Client: How does a binder grip a site made of small nonpolar side chains, exposed loop backbone and scattered charges? My target is a bacterial Cupin 2 conserved barrel domain protein.

Its sequence is: MKKHNVFDIDGMEMPAGRRTRVMIGSNGAIDGEYFCQGYVVIYPDGSIPMHEHETVETYTILKGSGRMTVDGEVSEVREGDFVYIDSHKEHELVNTGDEDLHMMFVYAPKMVVAHWAEEQAGRV

The starting minibinder is: NREREEAALDLLIAMVKKIENNEFVDEAEIERLKAQYAGNPDITRLAAFTLQLLAQANARRAAQRQQ

Co-folded model of the target and the binder:
């Protein structure tokens, strides 16, 4: 059994006002197979900026609320919502609330995604 | 100056890709770019991120060697 707690993991502080933790998969706390899974805390007014990738992905909202965009389709999201994002669809999640938004992601297949480095460079 | 700053960003992104592929990256090179471009917030932020990823990768490798 391989086990790690989200809050024992430093993760990556992102310039768009969130902390992203890869828990399972490529460069994750646990090196698993087939998929990557992580936990994101989006601060008030923070976001996961608009981006796309070849992996399919799910967002599960664990606490808080926000605005989700997938290929121009906009919806409010709240605790308990599951969002499925098809391969190469542009997507964004914005924390529109006054408290931290907690979200769990899963993407597959297991691969390294490069958008975090470009975000840190100020290019996204 | 802007061309040199964009080249520094490209170098740092290439180093991130190497770290993610478990390839060697010299920490001193990252520190040099961070110091050379200390007035550019995009470069210093990306350099700090690159250093953090390198530390995490080195810790993971050390843990694997003890198994």
């Amino acid at each position: 059994m391989k086990k790690h707690n989200v809050f024992d993991i430093d993760g990556m502080e992102m310039p768009a006002g969130r902390r992203t933790r890869v828990m399972i998969g490529s460069n994750g706390a646990i090196d698993g197979e087939y998929f990557c899974q992580g936990y994101v805390v989006i601060y008030p007014d923070g976001s996961i900026p608009m981006h796309e990738h070849e992996t399919v992905e799910t967002y599960t909202i664990l606490k808080g609320s926000g605005r989700m965009t997938v290929d121009g389709e906009v919806s409010e999201v709240r605790e308990g919502d599951f969002v499925y994002i098809d391969s190469h669809k542009e997507h964004e999640l914005v924390n529109t609330g006054d408290e931290d938004l907690h979200m769990m992601f899963v993407y597959a297949p297991k691969m390294v995604v490069a958008h975090w480095a470009e975000e840190q460079a100020g290019r996204v | 100056n802007r061309e040199r700053e964009e080249a520094a960003l490209d170098l740092l992104i290439a180093m991130v890709k190497k770290i993610e592929n478990n390839e060697f990256v010299d920490e001193a090179e990252i520190e040099r770019l961070k110091a050379q471009y200390a007035g550019n917030p995009d470069i210093t932020r990306l350099a700090a991120f690159t250093l953090q990823l390198l530390a995490q990768a080195n810790a993971r490798r050390a843990a694997q060697r003890q198994q």

Consultant: It has to cover the nonpolar patches while giving the polar groups partners. Here binder helices 1 and 3 meet the target's helix around A117 and A121, along with nearby loops. All the structures and binding outcomes we discuss are computational estimates, and none has been measured. Each step swaps binder residues in the template, meaning the best design so far.

Client: The first step is D42S+R45N. Binder D42 rests against target A121, while R45 lies on P15 and Q120 and hydrogen-bonds to the Q120 backbone. What happens?

Consultant: Predicted binding is far weaker, and the template stays. No reliable bound arrangement emerges. The shorter side chains may fail to reach the target, but neither swap can be blamed alone.

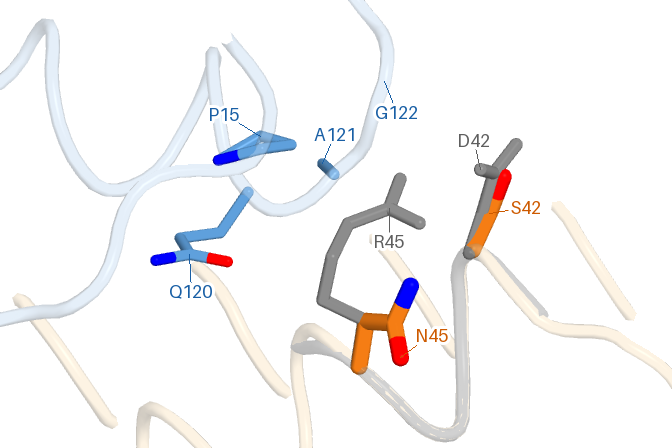
D42S+R45N is overlaid on the template's pose near target P15, Q120 and A121, with old side chains gray, new ones orange and target residues blue. Only one of the repeated predictions is pictured each time, with dashes for its possible hydrogen bonds; only those that persist from model to model count as bonds in the text.

Client: What about F49R? That binder ring sits against target M12, A117 and Q120.

Consultant: It scores far below the template, and the binder cannot be placed with confidence. Arginine probably brings a poorly compensated charge into a largely nonpolar patch.

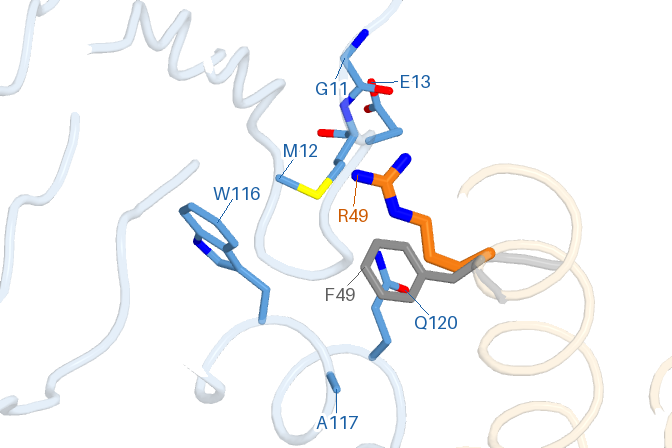
F49R is overlaid on the template's pose among target M12, W116, A117 and Q120.

Client: And E6Q+E20R? Binder E6 makes a salt bridge and a backbone hydrogen bond with target R123, and E20 touches V112.

Consultant: The calculation strongly disfavors the pair, leaving no trustworthy complex. Glutamine cannot keep the salt bridge, and arginine may fit poorly near V112, but their effects are not separated.

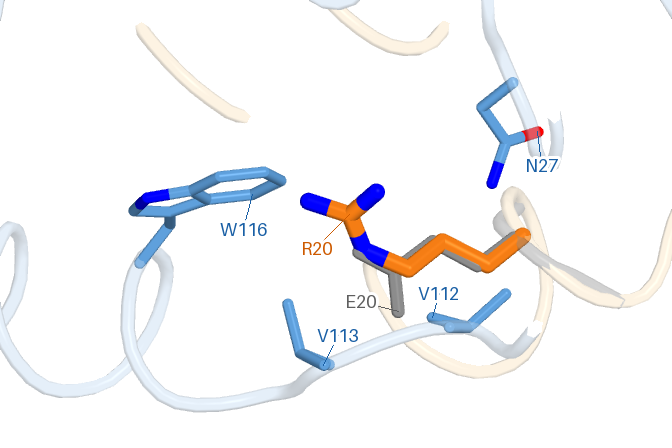
E20R is overlaid on the template's pose beside target N27, V112 and W116.

Client: Next is E20Q+L53M. Binder E20 touches target V112, while L53 only grazes M12.

Consultant: This is predicted to bind better and becomes the template. Q20 keeps V112, and both new side chains pack against target N27. Elsewhere, binder I13 meets A117, K17 meets V112, and R60 bonds to the G28 backbone. Removing a charge beside valine may help, as may methionine's flexible reach.

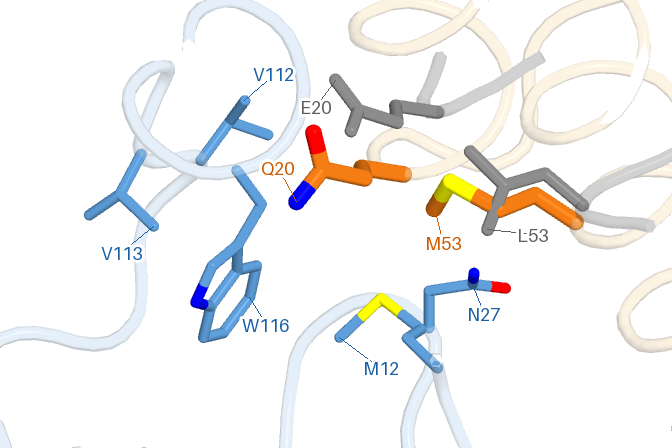
E20Q+L53M is shown with target M12, N27 and V112.

Client: How does E6D+Q52I fare? Binder E6 pairs with target R123, and Q52 hydrogen-bonds to the G11 backbone.

Consultant: It scores below the template. D6 retains the backbone bond but loses the salt bridge, and I52 finds no lasting partner, although binder N21 gains contact with V112. Aspartate seems too short, and isoleucine's side chain cannot hydrogen-bond, so either could be costly.

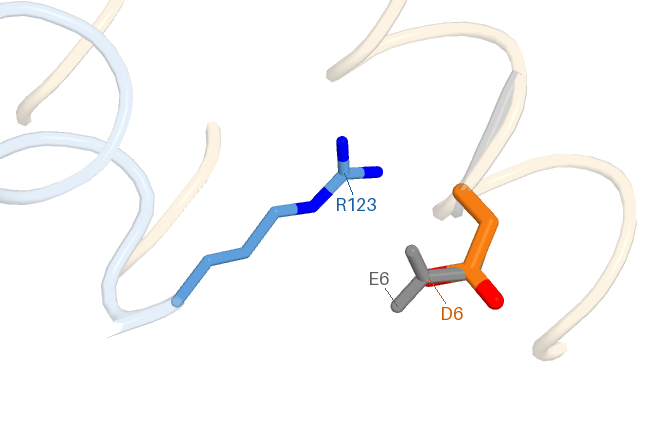
E6D is shown beside target R123.

Client: What does R45Y do? The binder's arginine lies along target P15 and Q120 and bonds to the latter's backbone.

Consultant: It is predicted to impair binding severely, with no dependable placement. This swap isolates position 45, suggesting that a rigid ring cannot replace arginine's flexible stem and hydrogen-bonding tip.

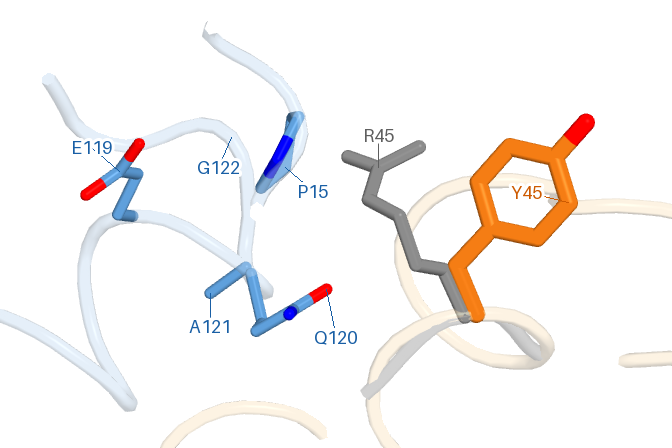
R45Y is overlaid on the template's pose near target P15, Q120 and A121.

Client: Consider L9K+R60V. Binder L9 touches target A121 and R123, while R60 packs and hydrogen-bonds at N27 and G28.

Consultant: Predicted binding is stronger, so both swaps enter the template. K9 preserves the packing and adds a bond to the A121 backbone, despite the nearby positive charge of R123. V60 settles against target A29. Binder R45 gains a bond to Q120 and Q56 to the N27 backbone, while I13 loses contact with R123. The new bonds may outweigh the losses, though neither swap earns sole credit.

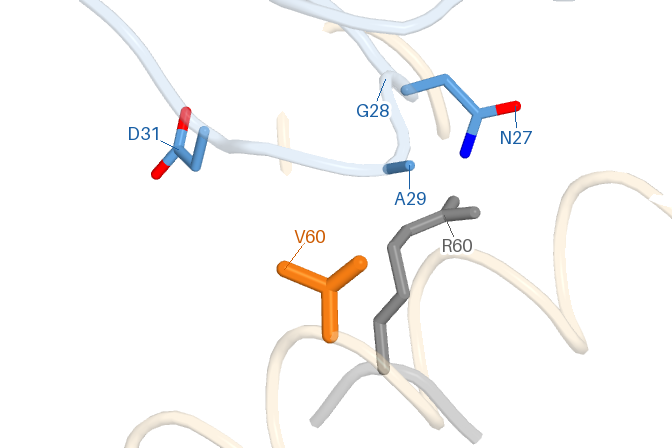
R60V is shown with target N27, G28, A29 and D31.

Client: What if K9V replaces that lysine, with its bond to target A121 and its packing on A121 and R123?

Consultant: The variant is predicted to bind far worse. V9 reaches only R123, and hydrogen bonds from binder E6, R45 and Q52 disappear too. Both leucine and lysine reach A121, so length probably matters here.

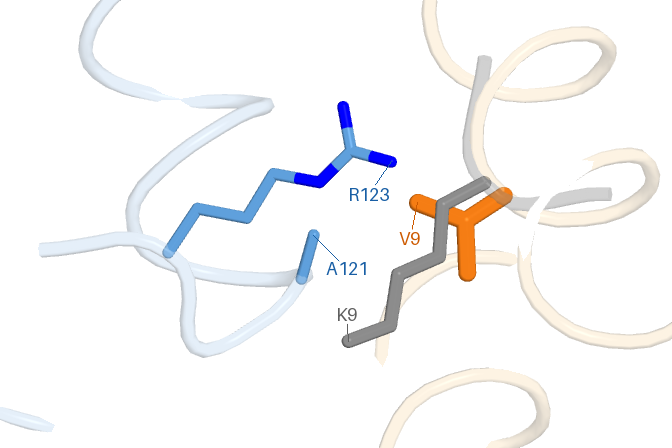
K9V is shown with target A121 and R123.

Client: Then I13Y+M53Y? Binder I13 contacts target A117 and E118, and M53 has packing and a backbone hydrogen bond with N27.

Consultant: That falls far below the template in the calculation, without a credible bound structure. Bulky rings may crowd the interface, but either tyrosine could be responsible.

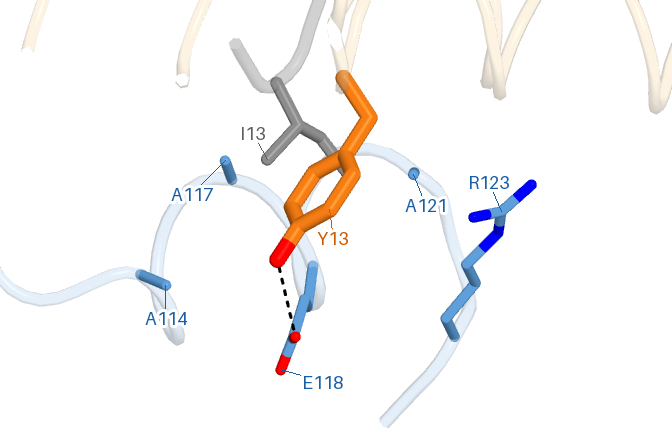
I13Y is shown with target A114, A117, E118 and A121.

Client: How about D10Y+A57S? Binder D10 forms a salt bridge with target R123, and A57 just brushes N27.

Consultant: Predicted binding is weaker. Y10 hardly reaches R123, and S57 remains marginal at N27. Binder E6 also loses its backbone bond to R123, and K9 its packing there. The acid plausibly helps hold that arginine in place, though the serine's share is unknown.

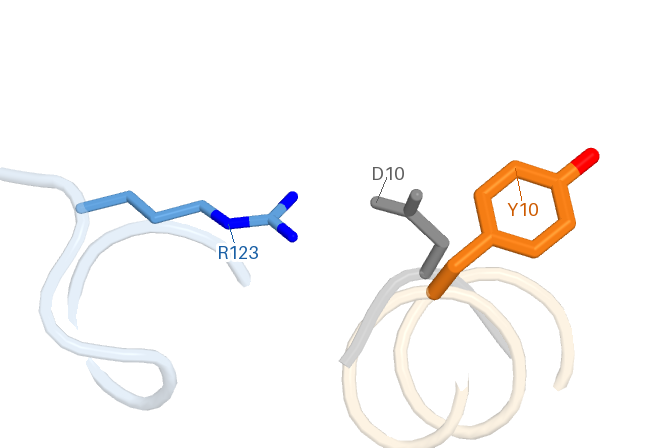
D10Y is shown beside target R123.

Client: Take K17S+Q56W. Binder K17 leans on target V112, and Q56 bonds to the N27 backbone.

Consultant: It scores about level with the template, which stays. W56 keeps that bond and packs against target I9, N27 and A29, but S17 nearly loses V112. Binder R45 and M53 also give up hydrogen bonds, so gains and losses may cancel.

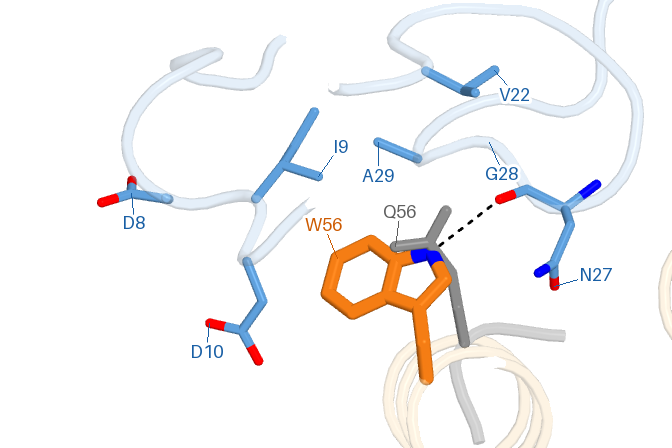
Q56W is shown with target I9, V22, N27 and A29.

Client: And F49M? In this template, the binder's phenylalanine contacts target M12, W116, A117 and Q120.

Consultant: It is heavily disfavored by the calculation, and the binder's position becomes uncertain. Since methionine and arginine both fare badly, this patch appears to need the ring's broad, flat shape as well as its nonpolar character.

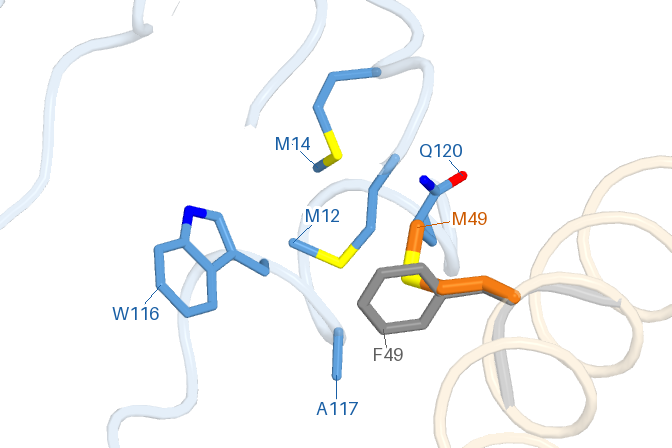
F49M is overlaid on the template's pose among target M12, W116, A117 and Q120.

Client: What comes of E6D+Q56D? Binder E6 has its salt bridge to target R123, and Q56 its bond to the N27 backbone.

Consultant: Predicted binding is much weaker, and the binder shifts. D6 again lacks the salt bridge. D56 now touches target M111 and bonds to S26 and the V112 backbone. Binder I13 and V16 gain packing, but K9 loses its hold on A121. Aspartate cannot donate a hydrogen bond as glutamine does, which may contribute to the shift. New contacts evidently need not mean a better fit.

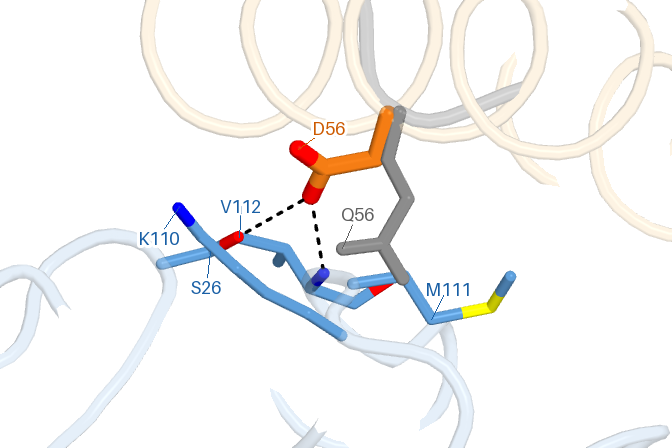
Q56D is shown near target S26, M111 and V112, with the old binder overlaid on the new pose.

Client: Now K9A+D42P. Both binder residues contact target A121, and K9 also lies against R123.

Consultant: This pair is predicted to impair binding greatly. A9 only skims R123, and P42 scarcely meets Q120 and A121. Binder L46 loses Q120, although I13 gains R123. That fits a need for length at position 9, but proline could also disturb helix 3.

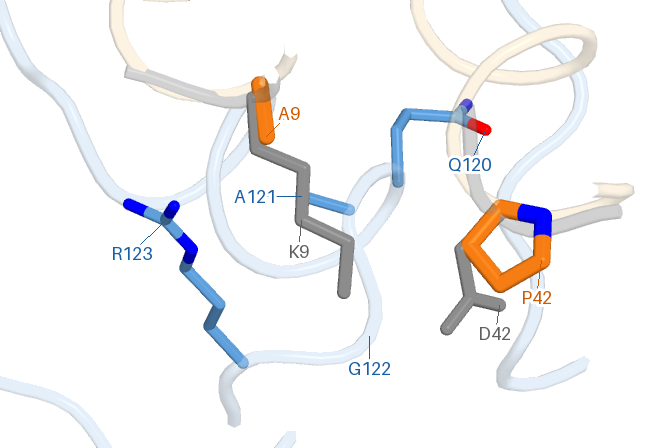
K9A+D42P is shown with target Q120, A121 and R123.

Client: What about K17L, where the binder's lysine rests on target V112?

Consultant: The calculation favors it, and it joins the template. L17 covers target A114 as well as V112. Both are small and nonpolar, so leucine probably suits them better than a side chain whose charged tip needs water.

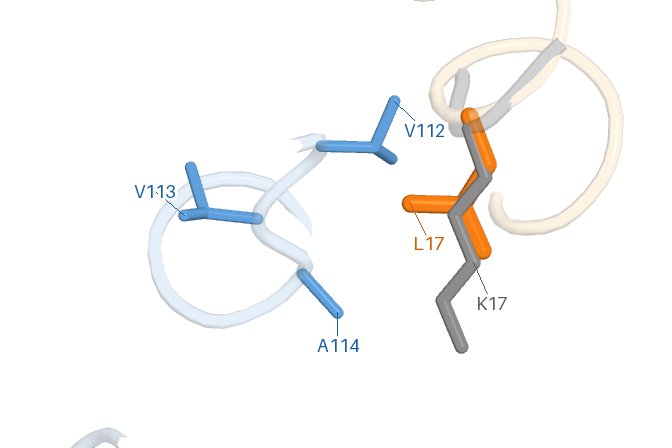
K17L is shown with target V112, V113 and A114.

Client: And N21Y? Binder N21 also touches target V112.

Consultant: It is predicted to bind worse. Y21 still touches V112 and gains no other partner, so the contacts do not explain the drop.

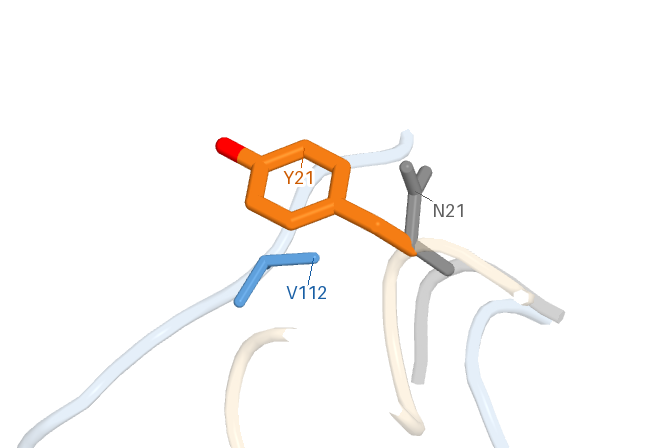
N21Y is shown beside target V112.

Client: How does N21R+D42N compare? Binder N21 contacts target V112, and D42 contacts A121.

Consultant: Predicted binding is essentially unchanged, and the template stays. Each new residue keeps the same partner, which suggests that the negative charge at 42 is dispensable, at least in this pairing.

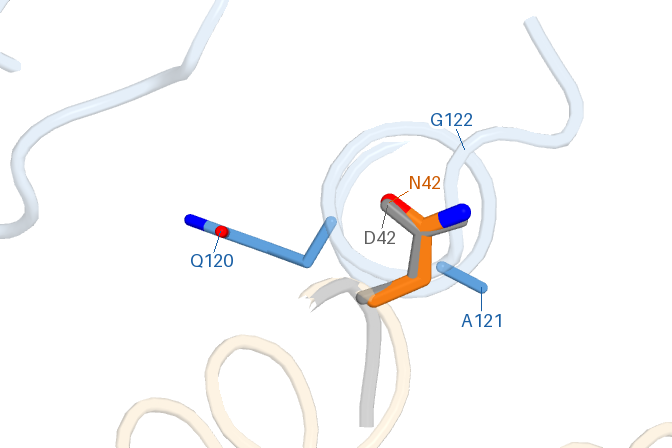
D42N is shown with target Q120, A121 and G122.

Client: What does I13V do? Binder I13 sits against target A117 and E118.

Consultant: It scores about the same and is not carried forward. V13 keeps both partners, so isoleucine's extra carbon seems to add little.

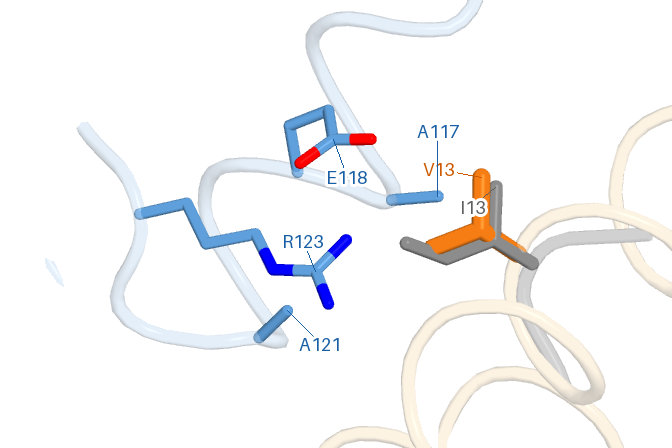
I13V is shown with target A117, E118, A121 and R123.

Client: Which design comes out best overall?

Consultant: The template carrying L9K+K17L+E20Q+L53M+R60V. It scores far above the starting design, and its interface is predicted with confidence.

Its sequence is: NREREEAAKDLLIAMVLKIQNNEFVDEAEIERLKAQYAGNPDITRLAAFTLQMLAQANAVRAAQRQQ

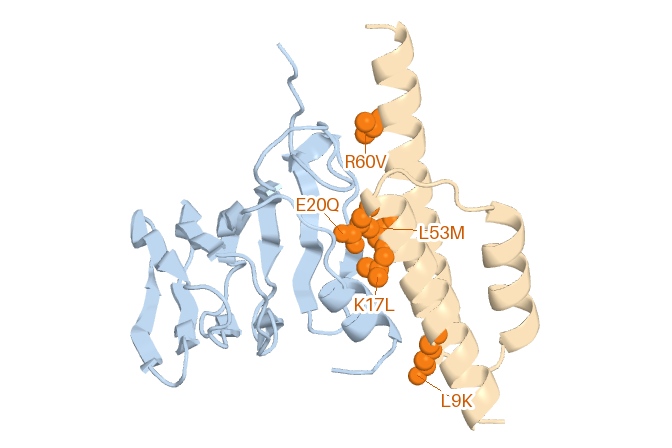
The whole final complex is shown with the target pale blue, the binder pale orange and the side chains changed from the start as orange spheres.

Client: So what does this target want from a binder?

Consultant: The predictions favor a phenylalanine at binder position 49, against target M12, W116, A117 and Q120, and an arginine at 45 that reaches the Q120 backbone. They favor a long side chain at 9 to reach A121, and leucine at 17 over V112 and A114. Single swaps support each of these.

Paired swaps give less certain support to binder E6 and D10 as acidic partners for target R123, and to Q52 and Q56 as hydrogen-bond partners for the loop backbone. The same caution applies to neutral Q20 by target V112, flexible M53 on N27 and compact V60 on A29. Valine at binder position 13 appears tolerated, as does N21R+D42N.

The calculation disfavors shortening position 9, giving up the ring at 49, and putting tyrosine at 21 or 45. It also disfavors the combinations that break a salt bridge to target R123 or put bulky rings at both 13 and 53.